# A helical minibinder against a β-sheet face of an Rhs family protein

The target, an Rhs family protein from Pectobacterium versatile (possibly a single domain of it), posed a problem of mixed chemistry. Its β-strands exposed aromatic and aliphatic side chains beside acids, arginines and backbone polar groups, and a 65-residue minibinder had to accommodate them all.

Target sequence: MMFRYDDLDRLTERHIGHEAGVQVRRWEYDGVRESPSKVVYEDGSETRFGYDVEGNLTAVTDALGQRYQFRYGAFDNLLEATDPLGRRCAITITRKQSSPGDEQSGT

Starting binder: SKEEKEEYFRNALSLFVQLFGREKGLDPEISEEELSKYAKIDPNASNNEIVLQAFAIAKEYLAEL

Predicted structure:
Amino acid sequence: MMFRYDDLDRLTERHIGHEAGVQVRRWEYDGVRESPSKVVYEDGSETRFGYDVEGNLTAVTDALGQRYQFRYGAFDNLLEATDPLGRRCAITITRKQSSPGDEQSGT
Amino acid sequence: SKEEKEEYFRNALSLFVQLFGREKGLDPEISEEELSKYAKIDPNASNNEIVLQAFAIAKEYLAEL
Repeated sequence: MMFRYDDLDRLTERHIGHEAGVQVRRWEYDGVRESPSKVVYEDGSETRFGYDVEGNLTAVTDALGQRYQFRYGAFDNLLEATDPLGRRCAITITRKQSSPGDEQSGT
Repeated sequence: SKEEKEEYFRNALSLFVQLFGREKGLDPEISEEELSKYAKIDPNASNNEIVLQAFAIAKEYLAEL
């Protein structure tokens, strides 16, 4: 098994091969971001990642084009996730009884 | 801290279990015991890594239901 890295020491490739040929997984990055913007799997399928200005992961788009979104609070606390149909789930925190129970029906 | 990272993971995992359960027409609740099976978090993991790990685990958990 072999790994490749770019000039910023970020993982870009994983090579696994012995008898059936080489299997390669790739990671792509935007600018100098330490977290990847895309993973290309061994079968050629992709998962894409989006981030906000704070560097928090705000979106995952799977190989089927299904997009999930995440919202964060002022201290990078994960607050909410949205499925590909726009349906929202909010975190229920046992230690903090505040719920974003005021549902905004966004269009 | 390790305790803060574990709490972050537990919250993310619970959220994603609800999200994927709704996709399947379920109203799942993951127990504390099931949470601790998955709550083995690298204390050096970034929050993004924790969220992605919770996302993947929840998707797999619901696929087996």

All structures were models, and every verdict on binding came from computation rather than measurement. Each candidate was made from the best design so far and compared with it. Residues belong to the binder unless assigned to the target.

## Helices 1 and 3 across the strands

The first candidate was A12->V/F20->W/E23->D/L52->F. A12 grazed target L78, F20 and E23 met target Y68, and L52 lay on target F49 and L57. Predicted affinity decreased sharply, and no reliable pose emerged. Three enlarged side chains may have crowded the interface, though no single swap could be blamed.

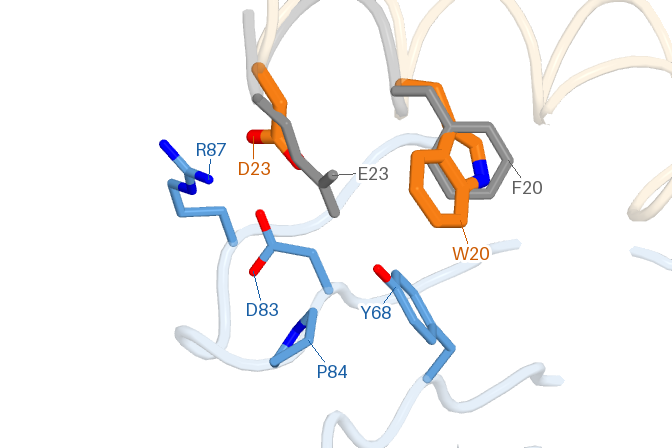
E23->D and F20->W overlaid on the earlier pose near target Y68 and D83, with old side chains gray, new ones orange and target residues blue. Only one of the repeated predictions is pictured each time, with dashes for its possible hydrogen bonds; the description keeps to bonds found in a majority of the models.

In N11->Y/L19->A, N11 had only brushed target I91, whereas L19 spanned target Y68, A81, T82, D83 and C89. The modelled interaction got weaker. Y11 packed against target I91 and hydrogen-bonded to its backbone, but A19 reached only target C89, and Y8 lost its backbone hydrogen bond to target D76. Alanine was probably too short for this patch.

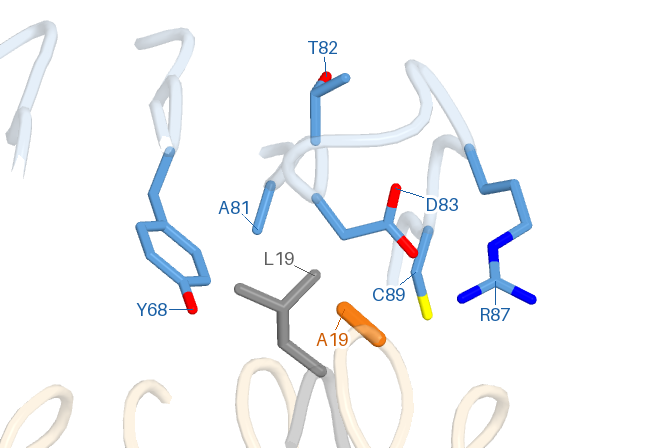
L19->A beside target Y68, A81 and C89.

Next came L15->A/L19->V/R22->E/K59->N. L15 and L19 covered the region around target A81 and C89, R22 lay along target R87, and K59 formed a salt bridge with target D62. A large predicted loss followed, with no dependable placement. Shrinking two hydrophobic residues while removing a salt bridge plausibly left too little to hold.

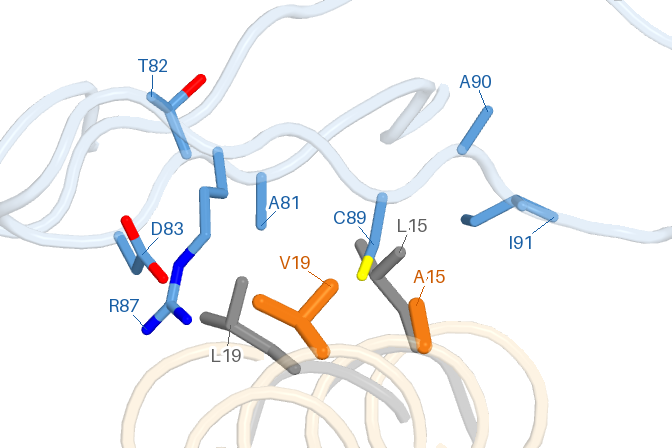
L19->V and L15->A superimposed on the earlier pose by target A81, C89 and I91.

A12->G/F55->L/K59->R altered the residue near target L78, the ring on target V60, Y68 and F70, and the partner of target D62. It was predicted to destabilize the complex severely, and the pose became uncertain. Arginine preserved the charge, so the missing ring or a helix loosened by glycine seemed likelier causes.

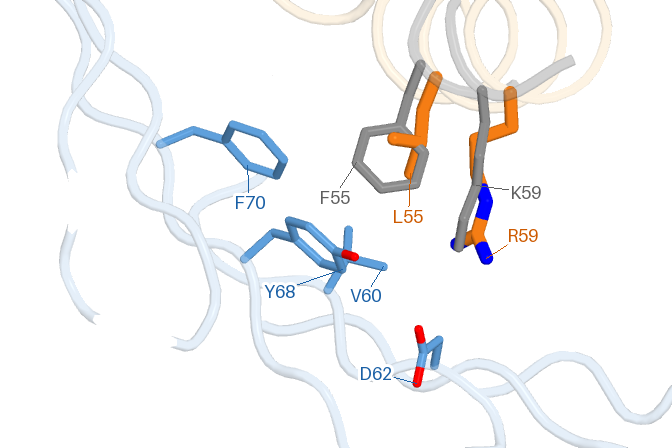
F55->L and K59->R near target V60, D62, Y68 and F70.

## Helix 1 near target D83 and the neighbouring core

For E7->M/E23->M, E7 had no persistent contact, while E23 hydrogen-bonded to target Y68 but sat near the like charge of target D83. Predicted affinity increased, making this the best design so far. M23 packed on target Y68, D83 and P84, and M7 stayed clear. Trading repulsion for nonpolar contact was the likely benefit, although the swaps were not separated.

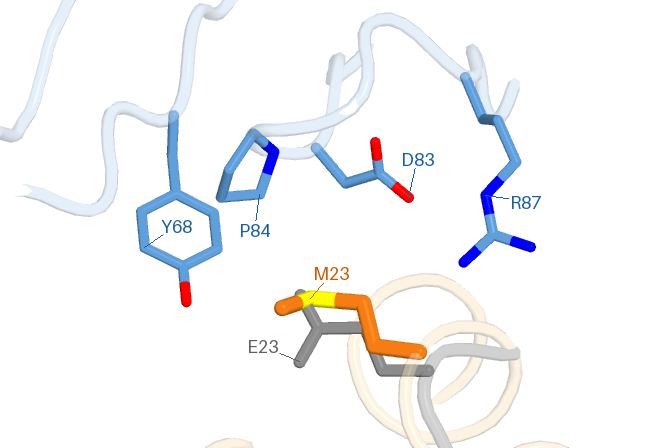
E23->M among target Y68, D83 and P84.

F16->M/N47->R/L52->M/K59->W followed. F16 had rested on target F70 and A81, N47 skimmed target D76, L52 covered target F49 and L57, and K59 paired with target D62. The modelled interaction got much weaker, leaving no trustworthy pose. Losing both an aromatic ring and the salt bridge may have contributed.

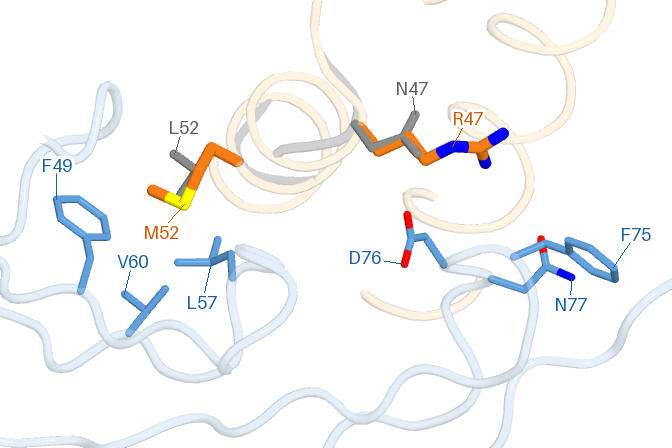
L52->M and N47->R laid onto the earlier pose near target F49, L57 and D76.

L15->D/F16->Y/L19->S/R22->L changed the helix 1 face that covered target F70, A81 and C89 and hydrogen-bonded to the backbone of target R88. It was predicted to diminish binding greatly, and the binder could not be placed with confidence. Burying aspartate and serine against nonpolar groups would probably cost hydration with little in return.

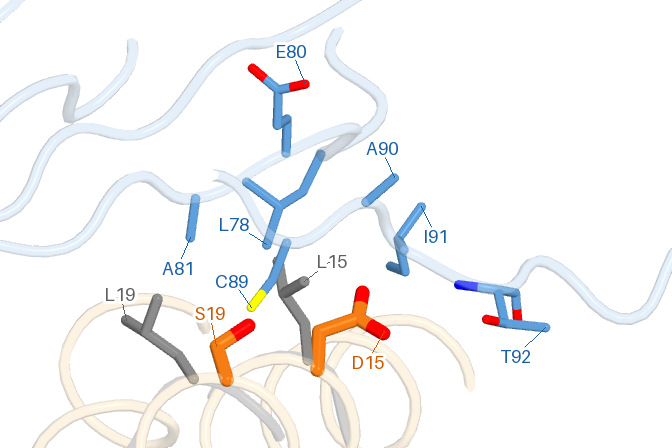
L15->D and L19->S overlaid on the earlier pose beside target L78, A81, C89 and I91.

## Helix 3 and the interface margins

In L26->I/D27->S/E32->N/N47->K, only N47 had touched the target, lightly, at D76. The result was a predicted gain, and all four swaps were carried forward. K47 packed on target D76 and hydrogen-bonded to its backbone, while Y8 added a backbone hydrogen bond to target L78. Adding a positive charge and removing two acids may have suited this acid-bearing surface.

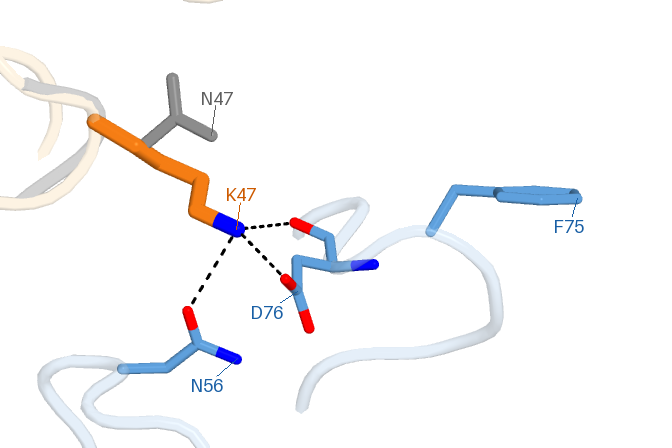
N47->K near target N56, F75 and D76.

N11->D/V51->E put acids where N11 had skirted target I91 and V51 had packed on target F70. Predicted affinity decreased steeply, with no convincing pose. A carboxylate pressed against the ring of target F70 was a plausible liability.

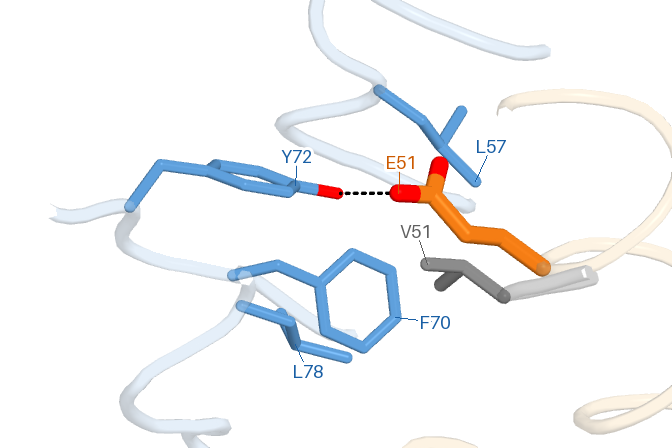
V51->E among target L57, F70, Y72 and L78.

L19->M/E60->A/L62->I combined the leucine between target Y68 and C89 with two positions lacking steady contacts. This was predicted to stabilize the complex and became the best design so far. M19 retained target Y68, D83 and C89 but lost target A81 and T82, and the other two still made no steady contact. The contacts did not explain the gain.

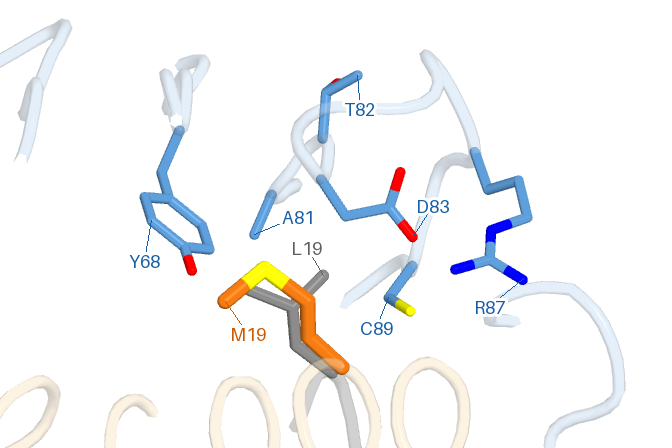
L19->M beside target Y68, D83 and C89.

With Y8->N/I50->Q/L52->E, Y8 had hydrogen-bonded to the backbone of target D76 and L78, I50 had no regular partner, and L52 lay on target F49 and L57. The candidate was predicted to diminish binding. N8 lost both bonds and E52 kept only target F49. New contacts from K47 to target Y72 and N48 to target S35 apparently did not compensate.

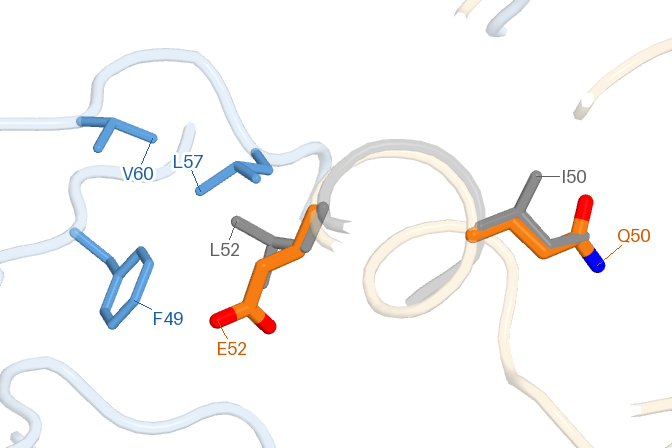
L52->E and I50->Q with target F49, L57 and V60.

## The faces over target Y68, F70 and I91

F16->L/F20->K replaced the rings lying on target F70, L78 and A81 and on target Y68, respectively. The modelled interaction weakened. L16 reached only target F70, and K20 hydrogen-bonded to target Y68. The K59 salt bridge, V51 packing and one Y8 hydrogen bond also disappeared, suggesting that the rings helped seat both helices.

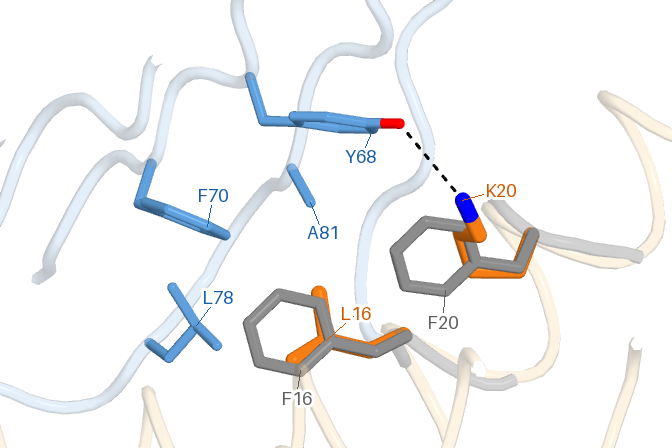
F16->L and F20->K near target Y68, F70, L78 and A81.

V51->A/F55->Y changed two residues touching target F70, with F55 also covering target V60 and Y68. A predicted loss resulted. Neither new side chain held target F70, and Y8 exchanged its hydrogen bonds for packing on target L78. Uncovering that aromatic ring probably cost part of the binding.

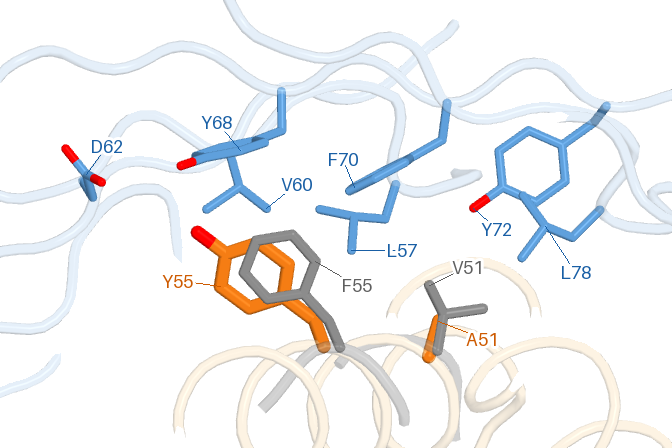
F55->Y and V51->A around target V60, Y68 and F70.

L15->I/F16->I/F20->I put β-branched residues along the stretch contacting target Y68, F70 and L78 through I91. Predicted affinity decreased. I15 lost target E80 and A90, I16 lost target A81, and I20 had no lasting contact. Hydrophobicity alone seemed insufficient without the right shape and reach.

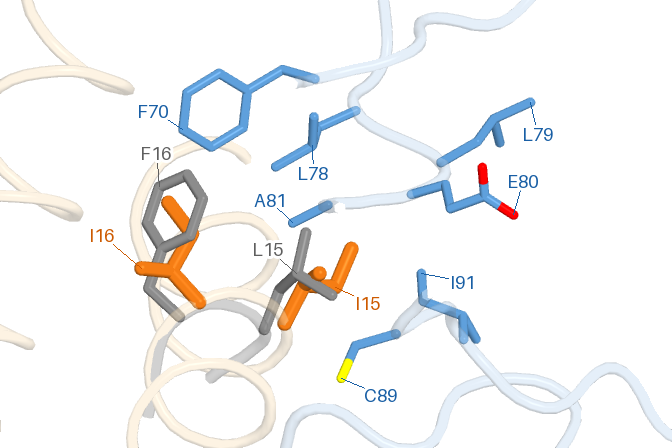
L15->I and F16->I by target F70, L78, A81 and I91.

In N11->F/M19->L/M23->Y, N11 had bordered target I91, and both methionines lay on target Y68 and D83. The complex was predicted to be strongly destabilized. Yet F11 met target I93, L19 regained its original contacts, and Y23 left target Y68 to hydrogen-bond with target Q66 and pack on target D83, P84 and L85. These contacts offered no clear reason for so large a loss.

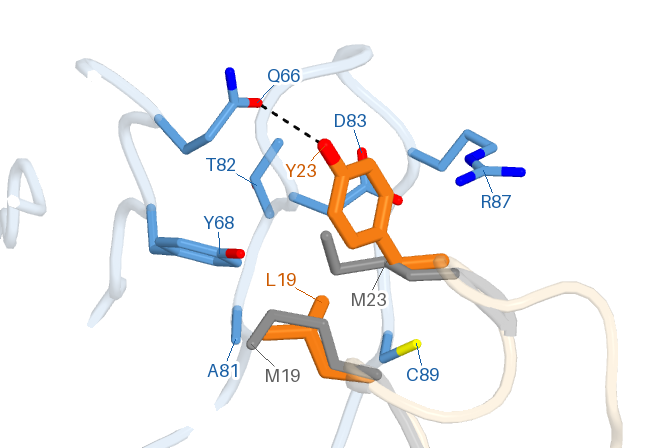
M19->L and M23->Y near target Q66, Y68, D83 and C89.

N11->V/V51->I modified the light contact with target I91 and the packing on target F70. Predicted affinity was essentially unchanged, and the swaps were not kept. V11 packed on target I91 and I51 added target L78, perhaps offset by Y8 losing its hydrogen bond to that residue.

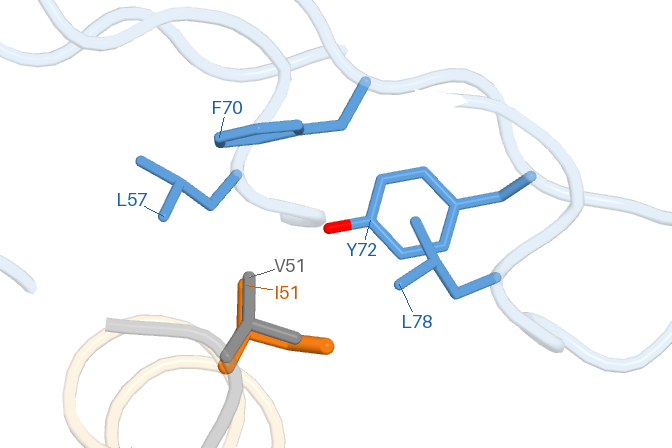
V51->I among target L57, F70, Y72 and L78.

## The whole interface

The best design overall carried E7->M/L19->M/E23->M/L26->I/D27->S/E32->N/N47->K/E60->A/L62->I. It showed a large predicted gain over the start and a confidently modelled interface, although K47 was no longer among its steady contacts.

Final binder: SKEEKEMYFRNALSLFVQMFGRMKGISPEISNEELSKYAKIDPNASKNEIVLQAFAIAKAYIAEL

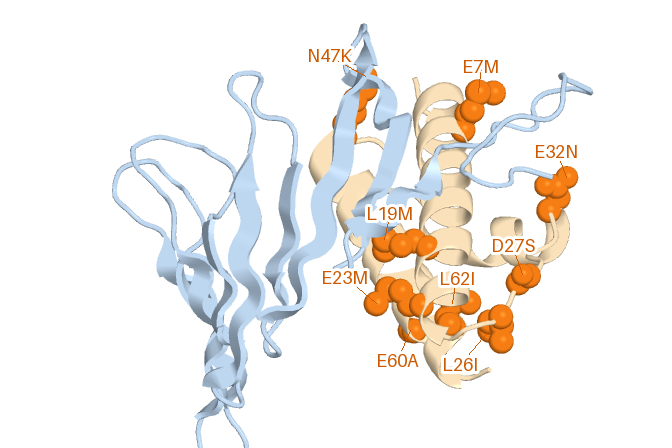
The final complex, with the target pale blue, the binder pale orange and side chains differing from the start as orange spheres.

The predictions favored a continuous nonpolar face over target Y68, F70, L78, A81 and C89. On helix 1, that meant leucine at 15, phenylalanine at 16 and 20, a long hydrophobic side chain at 19, and methionine rather than an acid at 23. On helix 3, it meant valine or isoleucine at 51, leucine at 52 and phenylalanine at 55. Around this face, Y8, R22 and N48 hydrogen-bonded to the target's backbone, and K59 paired with target D62.

Candidates that shortened core residues, buried charges, removed the phenylalanines or put an aromatic residue at 11 were predicted to bind less well. Because swaps always came in groups, these preferences remained inferences about individual positions.